# Nanobody against a bacterial DUF2147 domain: substitution notes

Target, DUF2147 domain-containing protein: MSVVATMPALGAGAGNIVGKWKTIDDETGEPKSIVAIYEQNGKYFGRVESLFRTPDQDQDPVCDQCAEDDPRRNQKVRGMEIIQNMAFTGERWEGGTILDPANGKIYKCEIWLENGDLKVRGYIFFLFRTQTWYQES

Starting nanobody: EVQLQESGGGLVQAGGSLRLSCAASGRTFSLATVGWFRQAPGKEREFVAEIDWDGGSTYYADSVKGRFTISRDNAKNTVYLQMNSLKPEDTAVYYCAALSGGSHMELYWGQGTQVTVSS

Co-folded model of the target and the binder:
């Protein structure tokens, strides 16, 4: 059996996370948001496109807990770039970060696909949590 | 808010066993990733073991793999660290930590429990 090492074409495989993804609240199981993932200059980013808010919640929240030197501080969550600088490594998207705009914390991030679903893993120290986001479009 | 309390530490001879417990109060513990860390005098706190919230997947530092077992009982809001074949190098204060989920991730630490392994 011959093994031929081929360089992936630009965008091949690397584009499978581009699109809109529905995020889920881990405690309630209810949708939280739609996040649009896009590519710029070989890196991948995610922007909050819309929010699923109950009538008793702030309908247009800002990231008031973001760090003072973070340009996202006090900016509207709707439209905010919460995933930044992810790089495709052949199987996973790594090397970037995810912001939780509710608490202003930034986590090292890994992203991969399983059965068409998006796995998003955030780290703090050595602990991590993995969420599943579902294709919206 | 989560409050964590470790227990089960003590003095044990090399080759012996101990079981540490990390009991949680407050929020539901079943949605938290829980880890054990340890800190020997003059050293940085280091990872020991972790149990995931989503199905009990477990992860271990190489130095304890095969000797330590992490487990959880969500009905009791408790995570355990079974420590077998203890070595003097395992001597440390052991801390549990919980990374809660839900609307946002929060990290909580226990107060620690001393484990001393005599040769």
């Amino acid at each position: 059996m011959s093994v031929v090492a081929t360089m992936p074409a630009l965008g091949a495989g690397a584009g499978n996370i581009v699109g809109k993804w529905k995020t889920i609240d881990d405690e309630t199981g209810e949708p939280k948001s739609i996040v649009a993932i896009y590519e710029q200059n070989g890196k991948y980013f995610g922007r909050v496109e819309s929010l699923f808010r109950t009538p008793d919640q702030d309908q247009d929240p800002v990231c008031d807990q973001c760090a003072e030197d973070d340009p996202r501080r006090n900016q509207k969550v709707r439209g905010m770039e919460i995933i930044q600088n992810m790089a495709f490594t052949g199987e996973r998207w790594e090397g970037g970060t995810i912001l939780d705009p509710a608490n202003g914390k930034i986590y090292k991030c890994e992203i991969w696909l399983e059965n068409g679903d998006l796995k998003v893993r955030g780290y703090i120290f050595f602990l991590f949590r993995t969420q599943t986001w579902y294709q919206e479009s | 808010e989560v409050q964590l309390q470790e227990s089960g530490g003590g003095l044990v001879q090399a080759g012996g066993s101990l079981r540490l417990s990390c009991a949680a109060s407050g929020r539901t513990f079943s949605l938290a990733t829980v880890g054990w860390f340890r800190q020997a005098p003059g050293k940085e706190r280091e990872f020991v073991a972790e149990i995931d919230w989503d199905g009990g997947s477990t992860y271990y530092a190489d130095s304890v793999k095969g000797r330590f077992t992490i487990s959880r009982d969500n009905a009791k809001n408790t995570v355990y660290l079974q420590m077998n074949s203890l070595k003097p190098e395992d001597t440390a204060v052991y801390y549990c930590a919980a990374l809660s989920g839900g609307s946002h991730m929060e990290l909580y630490w226990g107060q620690g429990t001393q484990v001393t392994v005599s040769s």

The target is a bacterial protein carrying a DUF2147 domain, and the binder is a single-domain antibody (VHH). Residue numbers run sequentially along each chain as shown, not by an antibody numbering scheme. Every structure and every binding outcome here is a computer prediction; nothing has been measured.

The site combines an oily surface with charged and polar edges. On the target, Ile124, Phe125, Phe126, Leu127 and Phe128 form the oily stretch, with Arg129 beside it. Asp25, Asp26, Glu27 and Lys32 supply charge on one side, while Asp100, Ala102, Asn103 and Tyr107 lie on another.

In the starting model, binder Leu99 covers target Ile124, Leu127, Phe128 and Arg129. Binder Leu107 sits against Ile124 and Phe125, and framework residues Phe37, Phe47 and Trp109 add further oily contact. Binder Thr33 uses its side chain to hydrogen-bond to the backbone of target Phe128, as does binder Glu50. Binder Met105 reaches Tyr107, Gly122 and Arg129.

Each candidate below is compared with the working design, which at first is the starting nanobody.

## 1. Glutamate 106 to aspartate

This candidate carries one CDR3 substitution, glutamate 106 to aspartate. It scores level with the working design, which stays as it is. Glu106 only grazes target Asn103 and Lys105, whereas Asp106 forms a salt bridge with Lys105. Elsewhere, binder Trp53 loses its packing against target Arg129. The new charge pairing is chemically sensible, but that loss may offset it.

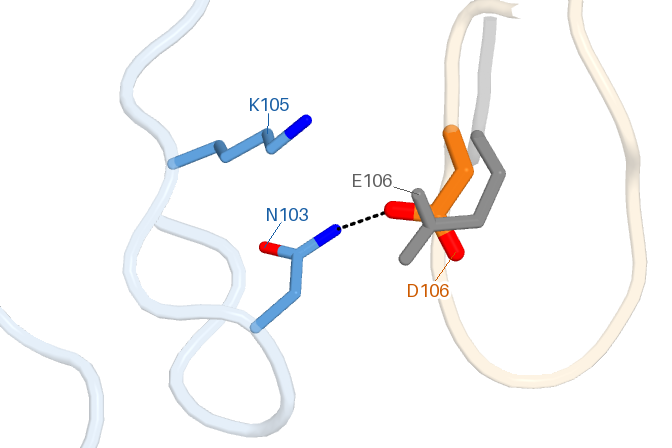
Close-up of glutamate 106 to aspartate, with the old side chain in gray, the new one in orange, and target Asn103 and Lys105 in blue. Each close-up shows one of several predicted models, with close polar atoms joined by dashes; the text counts only contacts that most of the models share.

## 2. Leucine 31 to tryptophan

Here leucine 31, in CDR1, becomes tryptophan. The predicted effect on binding is close to nil, and the substitution is not carried forward. Leu31 packs against target Glu27, and its backbone hydrogen-bonds to Arg129. Trp31 keeps the backbone bond but not the packing. The larger aromatic ring therefore brings no added contact, perhaps because its neighbor Glu27 is charged rather than oily.

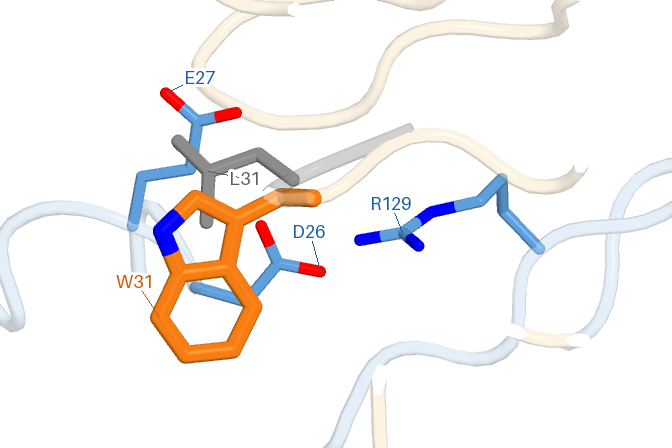
Close-up of leucine 31 to tryptophan, with target Asp26, Glu27 and Arg129.

## 3. Tyrosine 59 to isoleucine, glycine 101 to arginine, glycine 102 to asparagine

Three substitutions arrive together: tyrosine 59 to isoleucine in CDR2, and glycine 101 to arginine and glycine 102 to asparagine in CDR3. The candidate is inferior by the score, so the working design is unchanged. Tyr59 packs on target Phe128; Gly101 lies lightly against Glu27 and Arg129, and Gly102 against Asp25, Asp26, Glu27 and Lys32. The model cannot place the altered binder reliably, so the new contacts are unknown. Side chains where the glycines had none may crowd this edge, but the three effects cannot be separated.

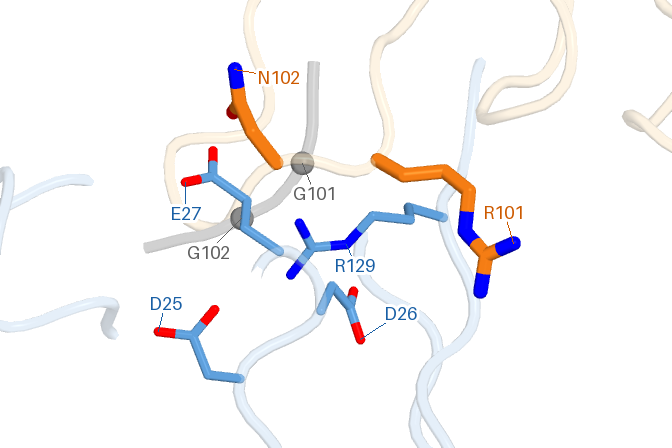
Close-up of glycine 101 to arginine and glycine 102 to asparagine, with target Asp25, Asp26, Glu27 and Arg129.

## 4. Glycine 35 to aspartate, leucine 99 to histidine, leucine 107 to threonine

This candidate combines glycine 35 to aspartate in CDR1 with leucine 99 to histidine and leucine 107 to threonine in CDR3. It is expected to be a weaker binder and is set aside. Gly35 just meets target Leu127, while the two leucines cover much of the surface from Ile124 to Arg129. No dependable bound model emerges. All three replacements are more polar than suits an oily surface, a likely reason for the drop, though the share of each is unknown.

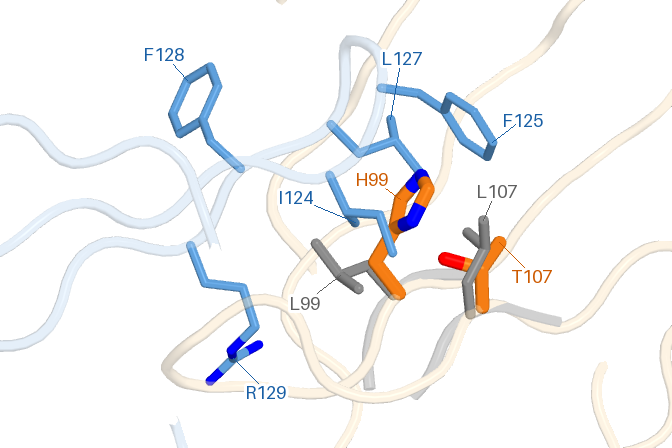
Close-up of leucine 99 to histidine and leucine 107 to threonine, laid onto the earlier design's pose, with target Ile124, Phe125, Leu127, Phe128 and Arg129.

## 5. Methionine 105 to isoleucine

Methionine 105, in CDR3, becomes isoleucine. The modelled interaction gets weaker, and methionine stays. Met105 packs on target Tyr107, Gly122 and Arg129, and its backbone hydrogen-bonds to Asn103 and Tyr107. With isoleucine, the predicted arrangement is too uncertain to read. Both side chains are hydrophobic, so a loss of oiliness does not explain the result, and the contacts offer no firmer answer.

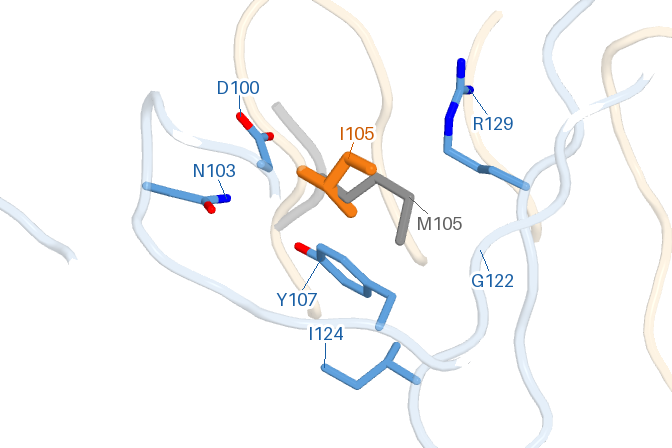
Close-up of methionine 105 to isoleucine, with target Asp100, Asn103, Tyr107, Gly122, Ile124 and Arg129.

## 6. Glycine 102 to leucine

Glycine 102, in CDR3, is replaced by leucine. By the score this is inferior, and the working design keeps its glycine. Gly102 sits lightly beside target Asp25, Asp26, Glu27 and Lys32. The leucine version has no trustworthy placement on the target. A bulky, oily side chain is probably a poor match for such charged neighbors.

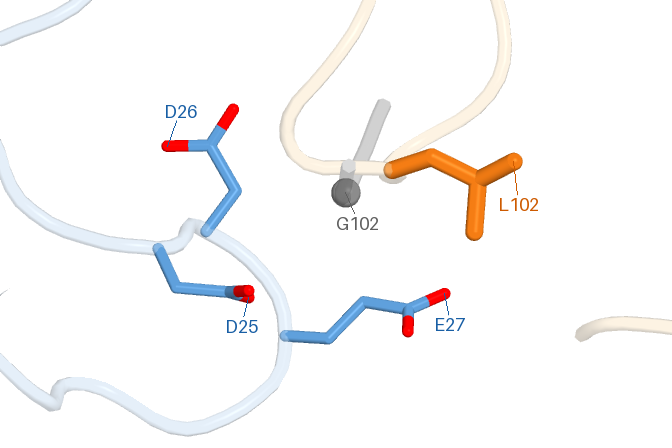
Close-up of glycine 102 to leucine, with target Asp25, Asp26 and Glu27.

## 7. Arginine 27 to glycine, threonine 33 to valine, leucine 99 to isoleucine

Two CDR1 substitutions, arginine 27 to glycine and threonine 33 to valine, join leucine 99 to isoleucine in CDR3. Predicted binding is weaker, and none of the three is kept. Arg27 touches target Glu27 only in passing, Thr33 hydrogen-bonds to the backbone of Phe128, and Leu99 packs broadly from Ile124 to Arg129. The model gives no reliable new contacts. Valine cannot make threonine's side-chain hydrogen bond, which may contribute, but the group hides each residue's part.

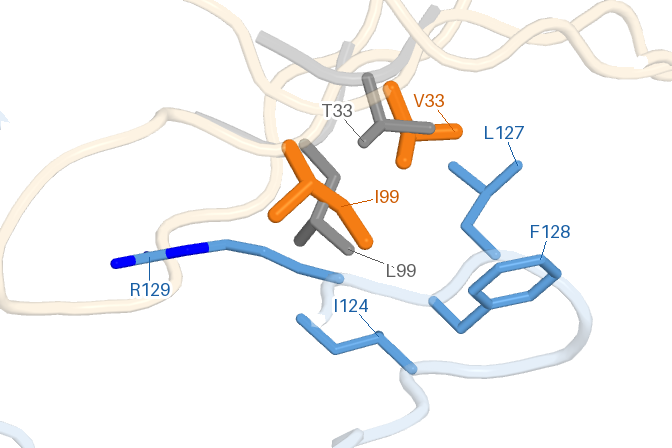
Close-up of threonine 33 to valine and leucine 99 to isoleucine, with target Ile124, Leu127, Phe128 and Arg129.

## 8. Glycine 35 to glutamate

Glycine 35, in CDR1, becomes glutamate, with nothing else altered. The candidate is expected to be a weaker binder, so glycine remains. Gly35 has only slight contact with target Leu127, and the glutamate version cannot be positioned with confidence. The likely problem is a larger, charged side chain arriving next to an oily one.

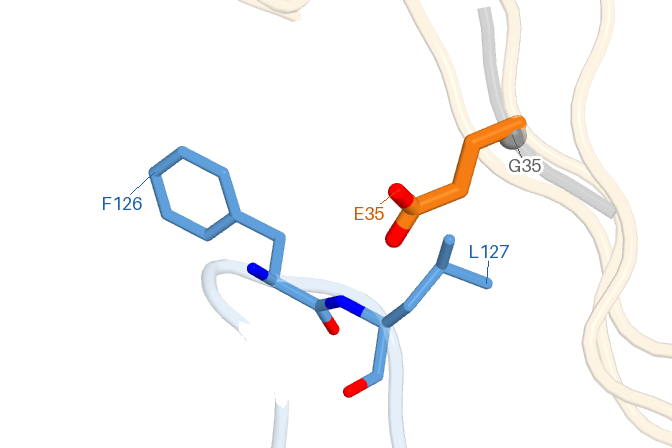
Close-up of glycine 35 to glutamate, with target Phe126 and Leu127.

## 9. Glycine 101 to serine

The single substitution is glycine 101 to serine, in CDR3. It lowers the score, and the working design does not change. Gly101 lies close to target Glu27 and Arg129 without packing firmly on either. No secure model shows where Ser101 would go. Serine is small and uncharged, so the result hints that even a modest side chain is unwelcome here.

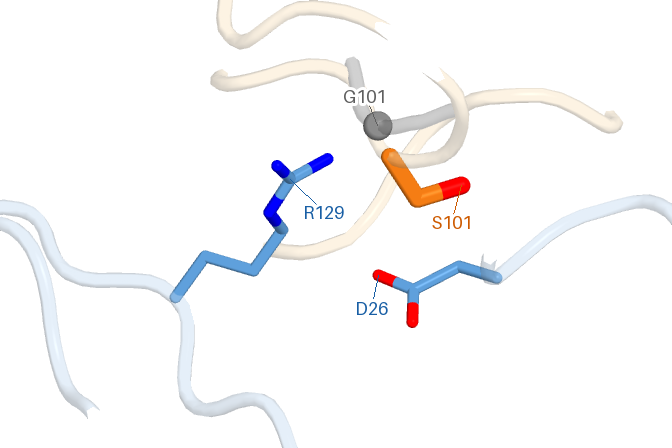
Close-up of glycine 101 to serine, with target Asp26 and Arg129.

## 10. Leucine 31 to isoleucine, threonine 33 to glycine, methionine 105 to isoleucine

Leucine 31 to isoleucine and threonine 33 to glycine, both in CDR1, are combined with methionine 105 to isoleucine in CDR3. The modelled interaction weakens, and the candidate is dropped. Leu31 packs on target Glu27, Thr33 bonds to the backbone of Phe128, and Met105 contacts Tyr107, Gly122 and Arg129. The new binding arrangement is unresolved. Methionine 105 to isoleucine is already inferior alone, so it may account for some of the drop; glycine 33 also has no side chain with which to bond.

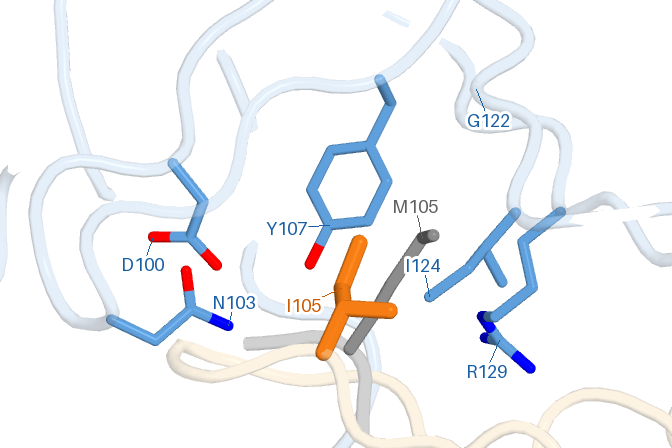
Close-up of methionine 105 to isoleucine, laid onto the earlier design's pose, with target Asp100, Asn103, Tyr107, Gly122, Ile124 and Arg129.

## 11. Threonine 33 to serine, glycine 35 to lysine, leucine 99 to tryptophan

This candidate brings threonine 33 to serine and glycine 35 to lysine in CDR1, plus leucine 99 to tryptophan in CDR3. It too is inferior by the score, leaving the working design in place. The original residues meet target Phe128, Leu127 and the wider Ile124 to Arg129 surface, respectively. How the replacements would sit is unclear from the model. Lysine puts a charge beside Leu127, and tryptophan is much larger than leucine; either could hurt, and the group does not tell them apart.

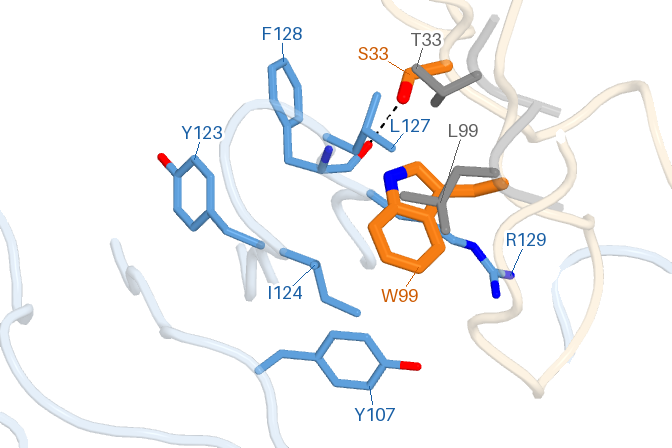
Close-up of threonine 33 to serine and leucine 99 to tryptophan, with target Tyr107, Tyr123, Ile124, Leu127, Phe128 and Arg129.

## 12. Threonine 33 to tryptophan, aspartate 52 to serine, glycine 101 to glutamate

One substitution falls in each CDR: threonine 33 to tryptophan, aspartate 52 to serine and glycine 101 to glutamate. Predicted binding is again weaker than that of the working design, which stands. Thr33 bonds to the backbone of target Phe128, Asp52 lightly meets the same residue, and Gly101 lies near Glu27 and Arg129. The model settles on no clear set of new contacts. Added bulk at 33 and 101 is a plausible cause, but it is not isolated.

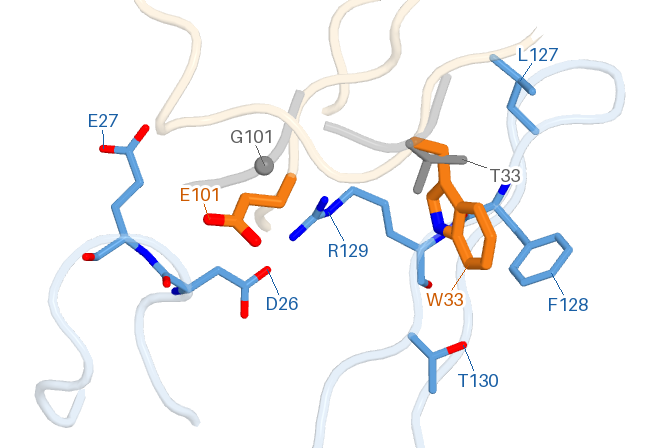
Close-up of threonine 33 to tryptophan and glycine 101 to glutamate, laid onto the earlier design's pose, with target Asp26, Glu27, Leu127, Phe128, Arg129 and Thr130.

## 13. Serine 30 to tyrosine, glutamate 50 to leucine, leucine 107 to phenylalanine

Again each CDR changes once: serine 30 to tyrosine, glutamate 50 to leucine and leucine 107 to phenylalanine. The candidate is far superior by the score and becomes the working design. Tyr30 now brushes target Glu27, where Ser30 had no steady contact. Leu50 gives up Glu50's hydrogen bond to the Phe128 backbone but still packs on Leu127 and Phe128. Phe107 keeps Ile124 and Phe125 and adds Leu127. Binder Thr33 also gains packing on Leu127 and Phe128, and Leu31 on Asp26. More oily surface against an oily patch probably helps, but the credit belongs to the group.

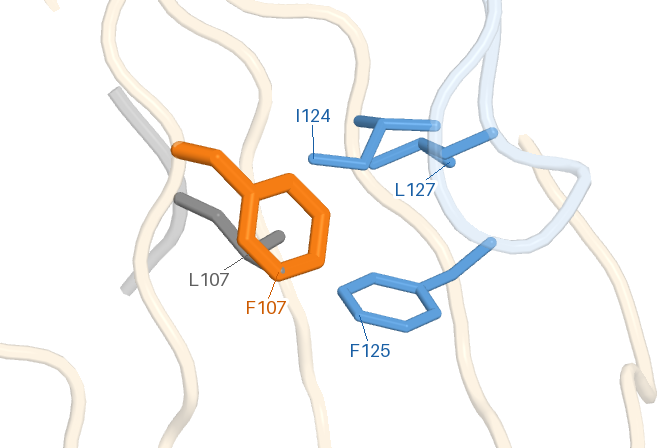
Close-up of leucine 107 to phenylalanine, with target Ile124, Phe125 and Leu127.

## 14. Phenylalanine 29 to serine

Phenylalanine 29, in CDR1, becomes serine. This is expected to be a stronger binder than the working design and replaces it. Neither side chain has steady contact with the target, so any benefit is presumably indirect. Around it, binder Tyr30 now packs on target Glu27, Ala32 on Arg129, and Leu50 on Phe126 as well. Leu31 loses its contacts with Asp26, Glu27 and Arg129. The contacts shift rather than simply accumulate, and they do not fully explain the gain.

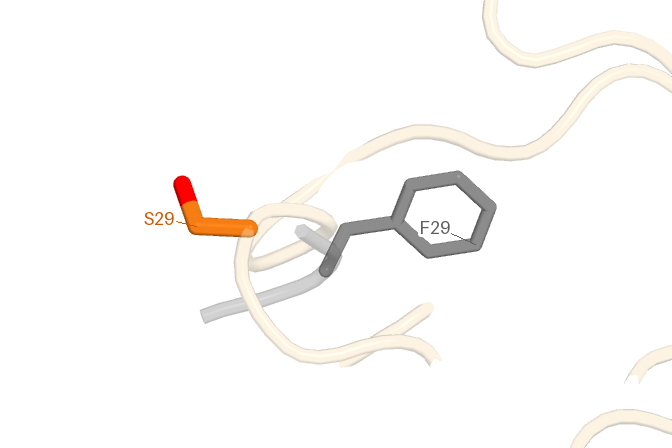
Close-up of phenylalanine 29 to serine, where no target residue is near enough to be drawn.

## 15. Methionine 105 to asparagine

In CDR3, methionine 105 is replaced by asparagine. The two versions are nearly indistinguishable by the score, and methionine is retained. Met105 packs on target Tyr107, Gly122 and Arg129. Asn105 keeps Tyr107 and Arg129, adds a hydrogen bond to Arg129 and loses Gly122. Binder Leu99 gains packing on Arg129, while the backbone of Gly101 loses its hydrogen bond to that residue. Polar contact seems able to stand in for some of the oily contact here.

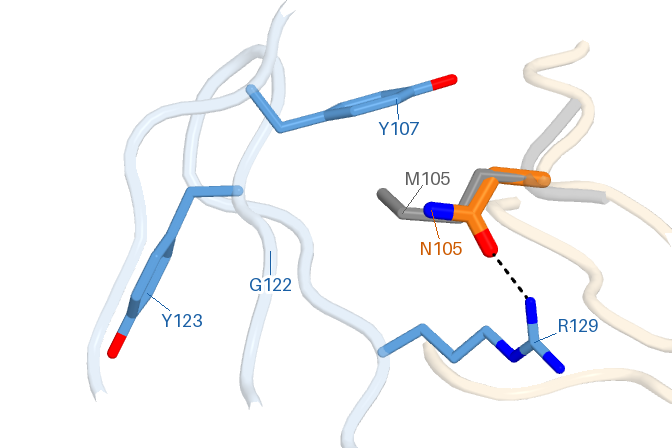
Close-up of methionine 105 to asparagine, with target Tyr107, Gly122, Tyr123 and Arg129.

## 16. Threonine 33 to tyrosine

Threonine 33, in CDR1, becomes tyrosine, this time with no companion substitution. The modelled interaction gets much weaker, and threonine stays. Thr33 packs on target Leu127 and Phe128 and bonds to the backbone of Phe128. Tyr33 yields no dependable placement. Tyrosine also has a hydroxyl, so its far greater size is the likelier difficulty.

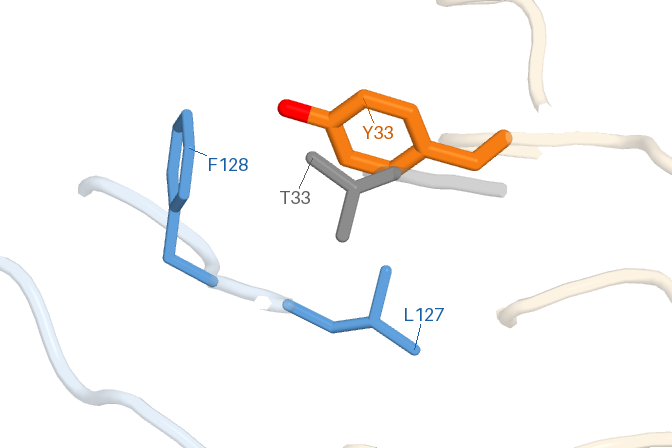
Close-up of threonine 33 to tyrosine, with target Leu127 and Phe128.

## 17. Tyrosine 59 to glutamine

Tyrosine 59, in CDR2, becomes glutamine. The candidate is superior by the score, and the working design now carries Gln59. Tyr59 packs on target Phe128; Gln59 has only slight contact with it. An aromatic contact is thus given up while predicted binding improves, and the contacts do not say why.

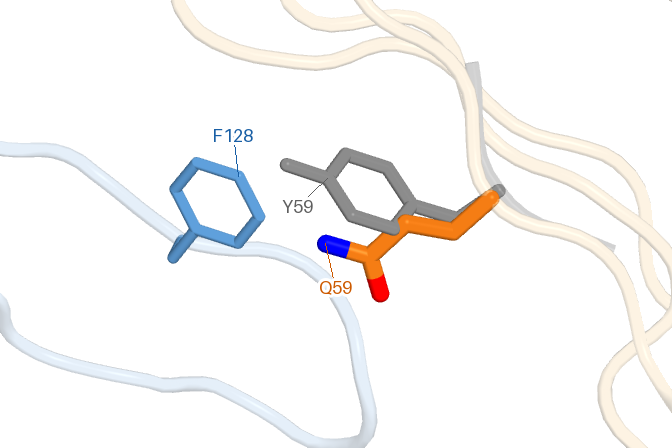
Close-up of tyrosine 59 to glutamine, with target Phe128.

## 18. Valine 34 to methionine, leucine 50 to glycine, histidine 104 to tyrosine

The substitutions are valine 34 to methionine in CDR1, leucine 50 to glycine in CDR2 and histidine 104 to tyrosine in CDR3. The candidate is far inferior by the score, and the working design keeps all three original residues. Val34 lightly meets target Leu127, Leu50 packs on Phe126, Leu127 and Phe128, and His104 hydrogen-bonds to Asp100. The model cannot define the replacement contacts. Glycine removes Leu50's oily side chain, a probable part of the loss, though the other two changes may matter as well.

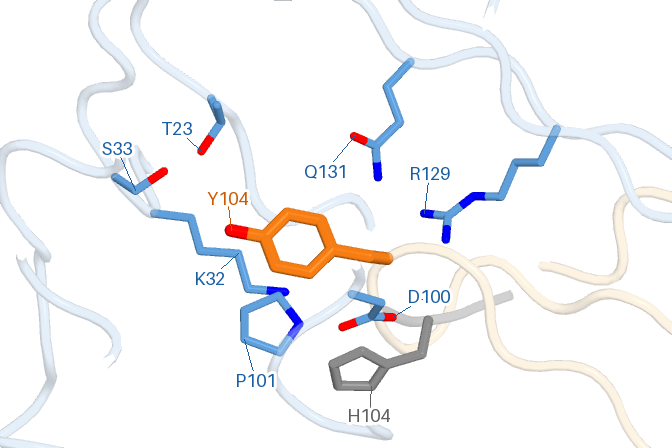
Close-up of histidine 104 to tyrosine, with target Thr23, Lys32, Ser33, Asp100, Pro101, Arg129 and Gln131.

## The final design

The overall best is the candidate carrying tyrosine 59 to glutamine, on top of serine 29, tyrosine 30, leucine 50 and phenylalanine 107. It is predicted to be a far stronger binder than the starting nanobody.

Final design: EVQLQESGGGLVQAGGSLRLSCAASGRTSYLATVGWFRQAPGKEREFVALIDWDGGSTQYADSVKGRFTISRDNAKNTVYLQMNSLKPEDTAVYYCAALSGGSHMEFYWGQGTQVTVSS

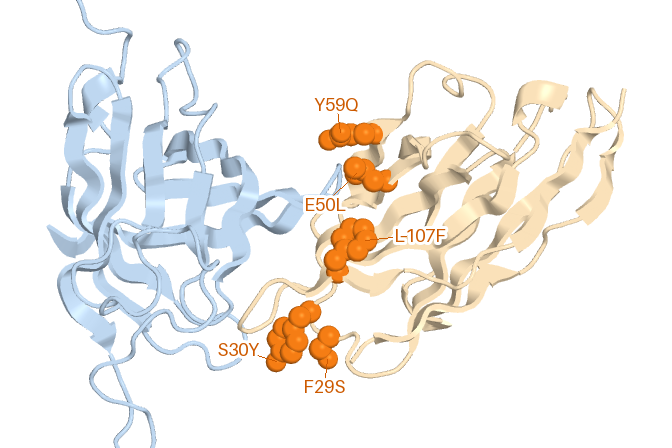
The whole final complex, with the target in pale blue, the binder in pale orange, and side chains that differ from the start shown as orange spheres.

## What this target wants from a binder

The predictions favor an oily core against target Ile124 through Phe128. In the final model, binder Leu50, Leu99 and Phe107 fill it, supported by framework Phe37, Phe47 and Trp109. Leucine 50 and phenylalanine 107 arrive in a successful group, so their separate worth is unproven. Polar or resized replacements at 99 appear only in weaker groups.

Position 33 favors threonine, compact and able to hydrogen-bond to the Phe128 backbone. Tyrosine alone is much worse there, and every other replacement tried sits in a weaker group. Glycine is favored at 35, 101 and 102: each has a single substitution that lowers predicted binding, and no side chain tried at any of them helps. At 101 and 102, the final model has the glycine backbones hydrogen-bonding to target Arg129.

The charged edge calls for polar or charged partners. Binder Arg27 pairs with target Glu27, Ser103 hydrogen-bonds to Asp25 and Glu27, and His104 to Asp100. Tyr30 packs on Glu27, though its own contribution is not isolated.

Some positions are more forgiving. Methionine 105 tolerates asparagine but not isoleucine, while aspartate at 106, or tryptophan at 31, changes little. Serine 29 and glutamine 59 each improve the prediction alone without adding direct contact of their own, a reminder that counting contacts is not enough. The main things to avoid are bulk at 33, side chains at the three glycines, and loss of oily cover over the core.